The binder, a nanobody (VHH), covered a mostly helical surface of its target, a dinitrogenase iron-molybdenum cofactor biosynthesis domain-containing protein from Bacteroidota. Leucine, valine and proline side chains lay there among polar ones, bordered by loops bearing glutamates. All structures and binding effects described here were predicted by computation, and none is an experimental finding.

Target sequence: MKIAIPCVQPSASALVDDRFGRCAYFAFYDEETQQTTFVENPAAQSNEGAGPAAAQFVVSQGAEAVAARQLGPKVTSLLQSLSVRFIELNEADLTIDRVIGLF

Starting binder: QVQLVETGGGLVQPGGSLKLSCAASGSISRFAFLGWYRQAPGKQRELVATMTRGGFTYSEDSVKGRFTISRDNAKNTVYLQMNSLKPEDTAVYYCNATESSRGAIDYWGQGTQVTVSS

The predicted pose of the binder on its target:
């Protein structure tokens, strides 16, 4: 399963970004290969609609789940319509490597 | 490979209407996303409206109530009905489709110009 995680910097030691649509980067963790890649979020500077645009982006990268602190209601509905899982992170100040450790 | 071709752009007065069409060279029913982006002069390309295979639709707040996205799977065509057009809607409009399979692919049309001016 490939999991998208919004993050503040392209590093496993970086914090999860509380913003999904406007995060600077996404970490993509592949459970099958146990590899993580970091990709700039092309939606980060959109005037509006950053959440739906970011959701489209992570799906286009093959994500089957999103692990995030919170998602807006439009993004949540969008992901549900595509059967993309929302994995809610209930802890502040998680790093990407700590989140990866949950899987 | 799928090709997307937009039609229906043109010059229209403020308050006017246009209907954009996006004809696909193959089936559109499998795409996770079908939608429309626009790019105004000197700006980044931005999402205008999208629909998912699962029935979710989104449109940006600036066009909500004025623009309606729809599809006809039998004709492999996506539409954007644009009503109550404003000068700020002036842009090149691009059709977009996204697959959700492994090796996911974005397809883009060449764009169609919409100009709203008196």
């Amino acid at each position: 399963m490939k999991i998208a995680i919004p993050c503040v910097q392209p590093s496993a030691s970086a914090l999860v970004d509380d913003r999904f649509g406007r995060c600077a980067y996404f970490a993509f963790y592949d459970e099958e290969t146990q590899q993580t890649t970091f990709v700039e979020n092309p939606a980060a500077q959109s005037n509006e609609g950053a959440g739906p645009a970011a959701a489209q982006f992570v799906v286009s990268q093959g994500a089957e789940a999103v692990a995030a602190r919170q998602l807006g209601p439009k993004v949540t509905s969008l992901l549900q319509s595509l059967s993309v899982r929302f994995i809610e992170l209930n802890e502040a100040d998680l790093t990407i490597d700590r989140v990866i450790g949950l899987f | 490979q799928v090709q997307l071709v937009e039609t229906g752009g043109g010059l229209v007065q403020p308050g006017g209407s246009l209907k954009l069409s996006c004809a696909a060279s193959g089936s559109i029913s499998r795409f996770a996303f079908l939608g429309w982006y626009r790019q105004a002069p000197g700006k980044q390309r931005e999402l205008v409206a999208t629909m998912t295979r699962g029935g979710f639709t989104y449109s940006e707040d600036s066009v909500k109530g004025r623009f309606t996205i729809s599809r006809d799977n039998a004709k492999n065509t996506v539409y954007l009905q644009m009503n109550s057009l404003k000068p700020e809607d002036t842009a090149v409009y691009y059709c977009n489709a996204t697959e959700s399979s492994r090796g996911a692919i974005d397809y883009w049309g060449q764009g169609t110009q919409v100009t709203v001016s008196s």

Residues are numbered sequentially along each chain, not by an antibody scheme. Each step was made on the best design so far and compared with it, and mutations were carried forward only where stated.

## Step 1: S100N

Ser100, in the binder's CDR3, only grazed target Val59. With S100N, predicted binding was essentially unchanged, and the mutation was not kept. The longer asparagine did pack against Val59, but that contact apparently added little.

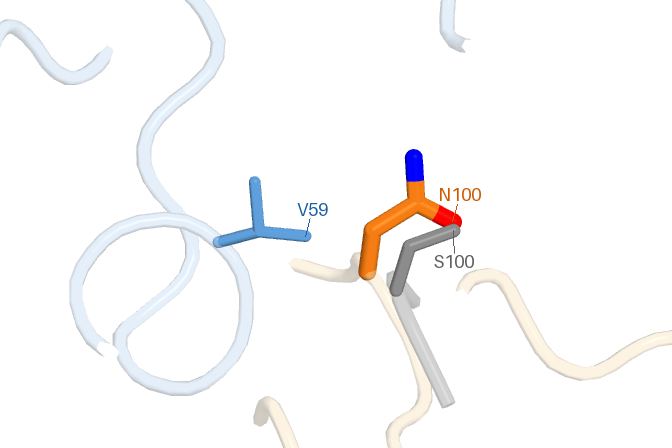
S100N beside target Val59, with the old side chain in gray, the new one in orange and the target in blue. The close-ups each come from a single predicted structure, whose polar contacts are dashed; only those that persist from model to model count as bonds in the text.

## Step 2: F33L and Y58S

Binder Phe33, in CDR1, rested on target Gln56, Val59, Leu78 and Leu82. Binder Tyr58, in CDR2, packed against target Gly49, Pro52 and Lys74 and hydrogen-bonded to the Gly49 backbone. When F33L and Y58S replaced both, computed binding went down. The variant could not be placed reliably. Lost aromatic surface was a likely cause, though the mutations' effects could not be separated.

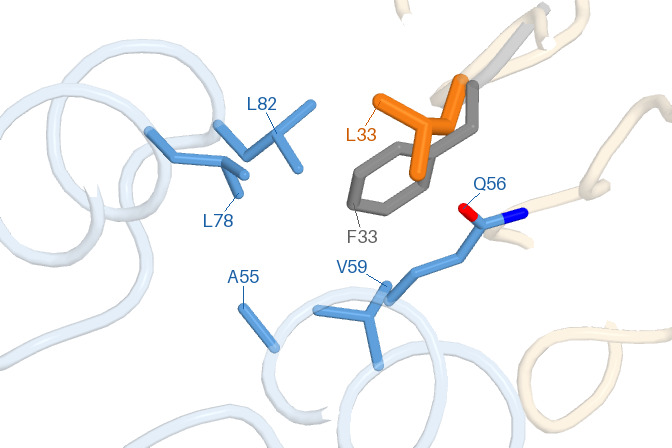
F33L, laid onto the earlier pose, among target Gln56, Val59, Leu78 and Leu82.

## Step 3: S101G and R102K

In the binder's CDR3, Ser101 had no stable partner, while Arg102 formed salt bridges with target Glu32 and Glu64. Together, S101G and R102K were predicted to improve binding, and both were kept. Gly101 made a backbone-to-backbone hydrogen bond with target Gly62, although Lys102 held no steady contact and binder Asp61 lost its salt bridge to target Lys74. Glycine's flexibility may have let the loop approach, but neither mutation was tested alone.

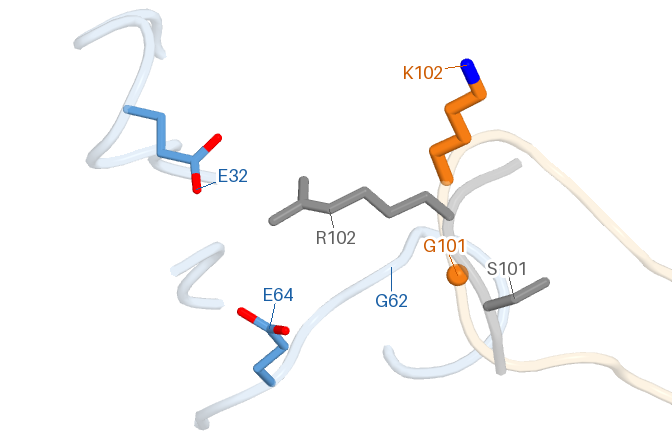
S101G and R102K near target Glu32, Gly62 and Glu64.

## Step 4: Y58M and G101H

Y58M replaced the ring lying on target Gly49, Pro52 and Lys74, and G101H added a side chain where the binder's backbone met target Gly62. The variant ranked far worse. No dependable pose emerged. Methionine may have packed less well than a flat ring, or histidine may have crowded the loop.

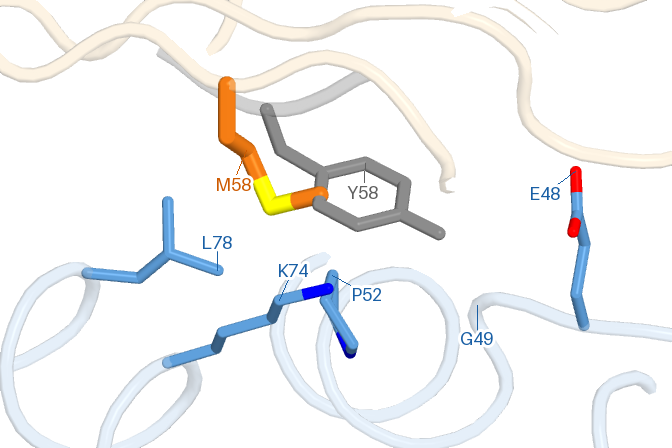
Y58M with target Gly49, Pro52 and Lys74.

## Step 5: F33Y

F33Y added a hydroxyl to the binder ring that touched target Gln56, Val59, Leu78 and Leu82. Predicted binding was greatly reduced. The binder's placement became uncertain, perhaps because this largely nonpolar patch offered the hydroxyl neither room nor a suitable partner.

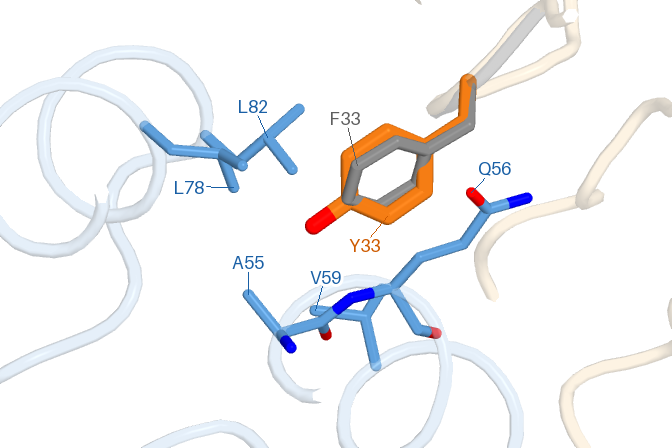
F33Y, overlaid on the earlier pose, with target Gln56, Val59, Leu78 and Leu82.

## Step 6: S100N

Binder Ser100 still only brushed target Val59 when S100N was tried again, now beside Gly101 and Lys102. Computed binding went up, and the mutation was carried forward. Asn100 also just brushed Val59, and binder Glu46 lost a hydrogen bond to the backbone of target Asn47, so the contacts did not explain the gain. The contrast with step 1 suggested that the neighboring loop residues mattered.

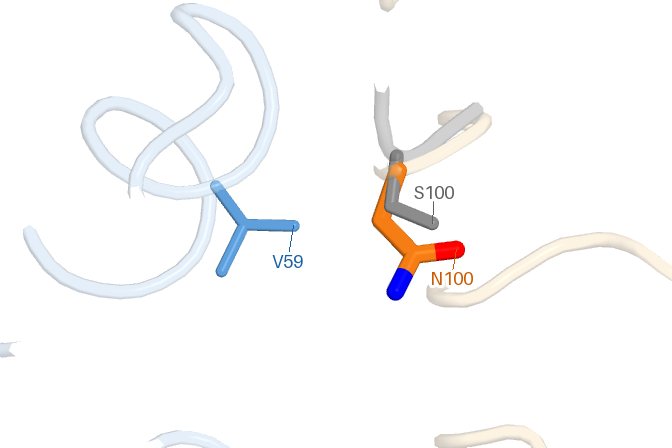
S100N next to target Val59.

## Step 7: G54D and Y58H

In the binder's CDR2, Gly54 lightly touched target Ser81 and Leu82, and Tyr58 still met target Gly49, Pro52 and Lys74. G54D with Y58H was expected to reduce affinity. Asp54 packed against Ser81, while His58 kept Pro52 and Lys74 but lost Gly49. Among other shifts, binder Phe56 left target Lys74. Histidine's shorter reach could have contributed, as could the added charge.

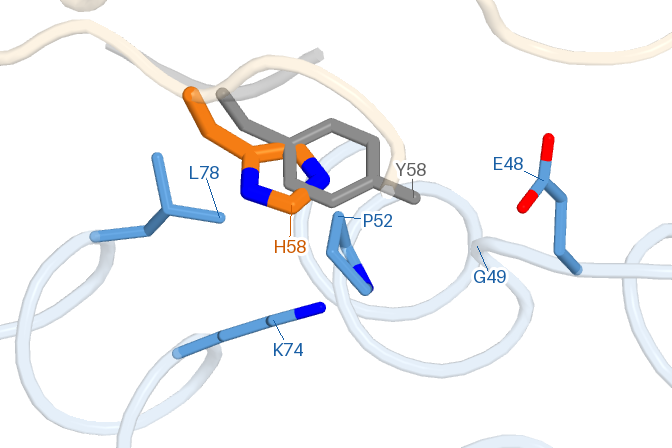
Y58H near target Gly49, Pro52 and Lys74.

## Step 8: T50A

T50A trimmed a CDR2 threonine that made only glancing contact with target Gln56. Predicted binding was greatly improved, and this became the best design so far. Ala50 itself had no stable target contact. Binder Thr52 and Phe56 gained packing on target Ser81, as did binder Gln44 on target Gln45. Meanwhile binder Ala32 left target Leu82, and binder Phe33 left target Val59 and Leu78. The smaller side chain probably acted indirectly, letting the interface resettle.

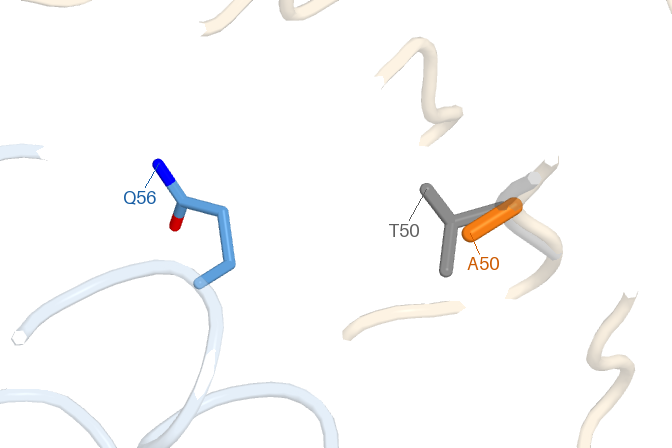
T50A beside target Gln56.

## Step 9: F33H and T98W

Binder Phe33 now lay against target Gln56 and Leu82, while Thr98, in CDR3, hydrogen-bonded to target Gln56 and packed against Val59 and Ser60. With F33H and T98W, computed binding went down sharply. No trustworthy pose was found. Either a more polar ring at 33 or tryptophan's bulk at 98 could have been responsible.

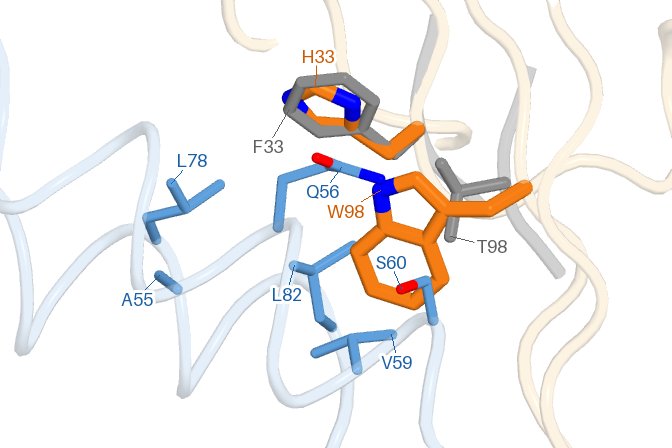
F33H and T98W, laid onto the earlier pose, with target Gln56, Val59, Ser60 and Leu82.

## Step 10: D106E

D106E lengthened a CDR3 side chain that hydrogen-bonded to target Gln56 and touched Ser60. The variant ranked about the same and was not kept. Glu106 preserved both interactions, and binder Ala104 gained packing on target Ser60. Either carboxylate seemed able to serve.

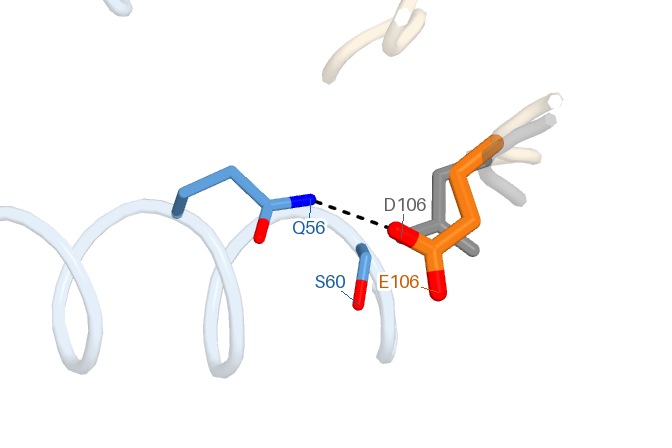
D106E with target Gln56 and Ser60.

## Step 11: Y58A

Y58A removed the binder ring that by now packed only against target Pro52 and Lys74. It was predicted to impair binding. Ala58 made no lasting contact, and binder Phe56 slipped off target Ser81. New contacts from binder Glu46 to target Ser46 and Asn47 apparently did not make up for the ring.

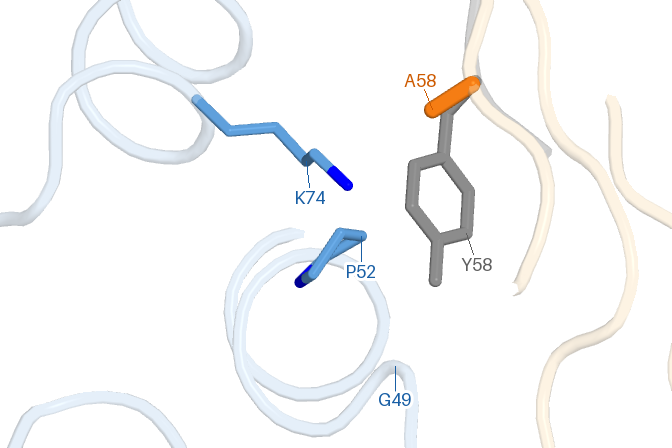
Y58A facing target Gly49, Pro52 and Lys74.

## Step 12: N96D

Asn96, in the binder's CDR3, scarcely reached target Gln56. N96D, which added a charge with little change of shape, ranked worse. Asp96 touched Gln56 just as lightly, leaving the result unexplained by contacts. The cost of shielding a charge from water was one possibility.

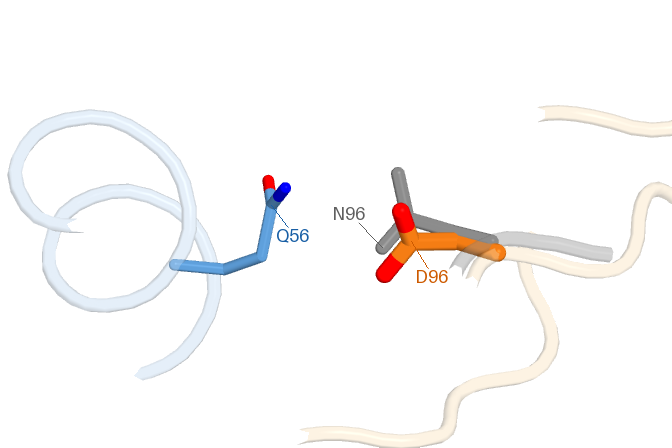
N96D near target Gln56.

## Step 13: G54N and F56L

In CDR2, binder Gly54 skimmed target Ser81, and binder Phe56 lay on target Ser77, Leu78 and Ser81. G54N with F56L was expected to reduce affinity greatly. Yet Leu56 kept the same partners, and Asn54 hydrogen-bonded to the Ser81 backbone, so the contacts gave no clear reason. The loop may have needed glycine's flexibility, the broad aromatic face, or both.

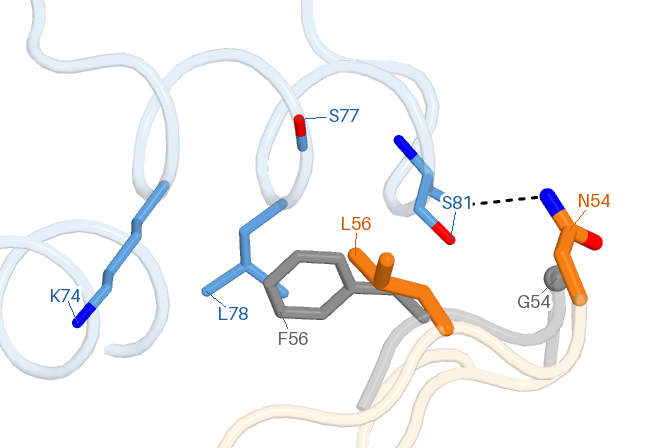
G54N and F56L with target Ser77, Leu78 and Ser81.

## Step 14: F56R and K102R

F56R put a charge where the binder packed against target Ser77, Leu78 and Ser81. K102R replaced a lysine that by now formed salt bridges with target Asp30 and Glu32 and touched Glu64. Predicted binding was much reduced. The binder took a different pose, with Arg56 against target Leu82 and hydrogen-bonded to Ser83, and Arg102 without a steady partner. Arginine may have suited the surface around Leu78 poorly, but the lost salt bridges could also have mattered.

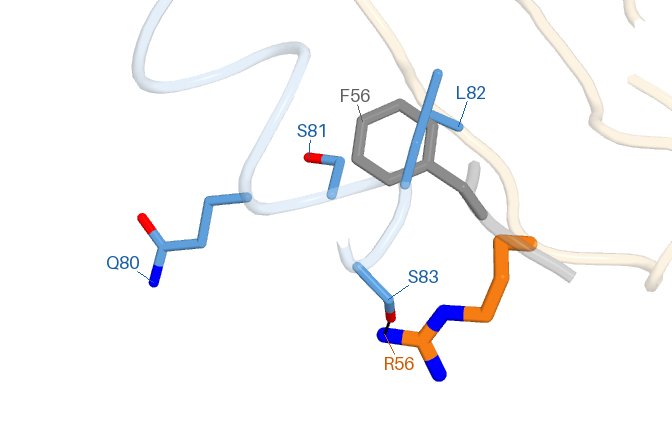
F56R, with the old binder laid onto the new pose, near target Ser81, Leu82 and Ser83.

## Step 15: F33G

F33G removed the binder side chain resting on target Gln56 and Leu82. Computed binding went down steeply. The complex had no reliable arrangement, plausibly because glycine left a gap and loosened CDR1.

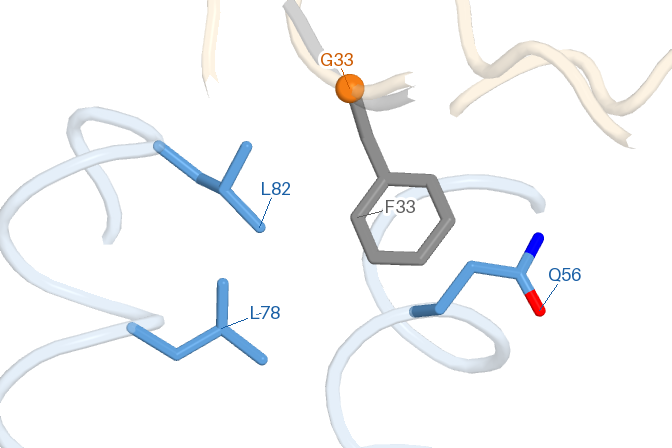
F33G, overlaid on the earlier pose, with target Gln56, Leu78 and Leu82.

## Step 16: F33E

F33E swapped the same ring, against target Gln56 and Leu82, for a carboxylate. This was predicted to impair binding severely. No pose could be assigned with confidence, and burying a charge beside leucine was probably costly.

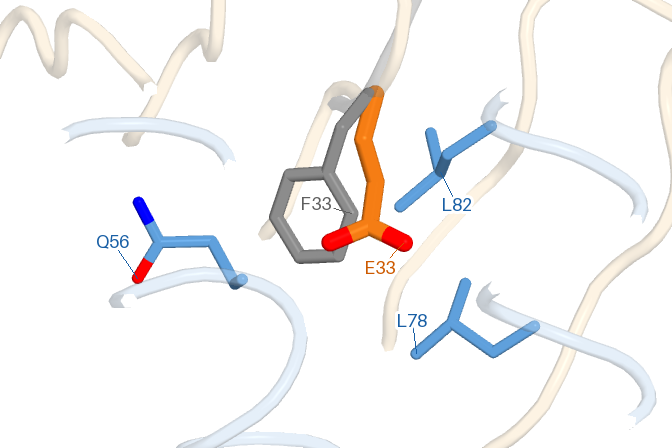
F33E, laid onto the earlier pose, with target Gln56, Leu78 and Leu82.

## Step 17: T52R

Thr52, in the binder's CDR2, hydrogen-bonded to target Ser81 and packed against Ser81 and Leu82. The T52R variant ranked far worse. In an altered pose, Arg52 touched target Val59 and Leu82 and hydrogen-bonded to the backbones of Leu82 and Ser83. Arginine was probably too long for the space that threonine had filled.

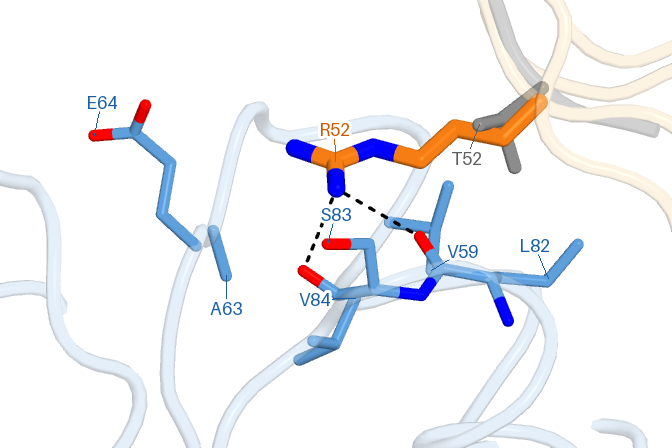
T52R, with the old binder laid onto the new pose, near target Val59, Leu82 and Ser83.

## The resulting design

The best design overall came from step 8 and carried T50A, S100N, S101G and R102K. It ranked far better than the starting binder, and its interface was predicted with confidence.

Final binder: QVQLVETGGGLVQPGGSLKLSCAASGSISRFAFLGWYRQAPGKQRELVAAMTRGGFTYSEDSVKGRFTISRDNAKNTVYLQMNSLKPEDTAVYYCNATENGKGAIDYWGQGTQVTVSS

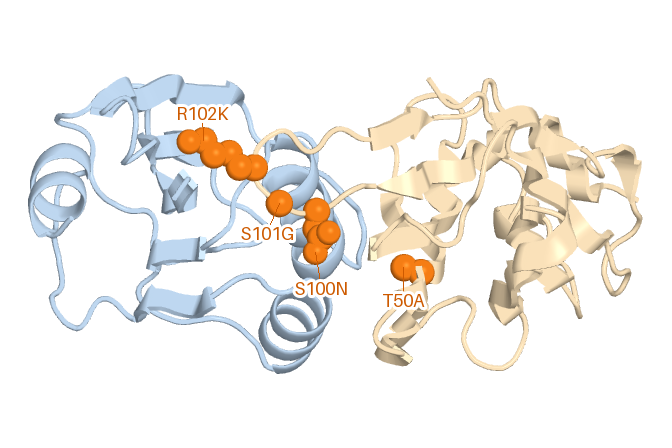
The whole final complex, with the target in pale blue, the binder in pale orange and the side chains that differ from the start as orange spheres.

## What the target wanted

The predictions favored aromatic binder residues over the helices: Phe33 on target Gln56 and Leu82, Phe56 on target Ser77, Leu78 and Ser81, and Tyr58 on target Pro52 and Lys74. The evidence was strongest for Phe33, where even tyrosine ranked far worse, and weakest for Phe56, which was never mutated alone.

Polar contacts surrounded these rings. Binder Thr52 hydrogen-bonded to target Ser81, and binder Tyr37, Thr98 and Asp106 to target Gln56, with glutamate serving about as well at 106. Framework residues Leu47, Asp61 and Ser62 also met the target but went untested.

The predictions also favored a small alanine at binder position 50 and the CDR3 combination of Asn100, Gly101 and Lys102. In the final model, Asn100 hydrogen-bonded to the backbone of target Leu82, and Lys102 paired with target Asp30 and Glu32. The changes to avoid, by these predictions, were making binder position 33 polar or tiny, removing the ring at 58, placing arginine at 52 and introducing aspartate at 96.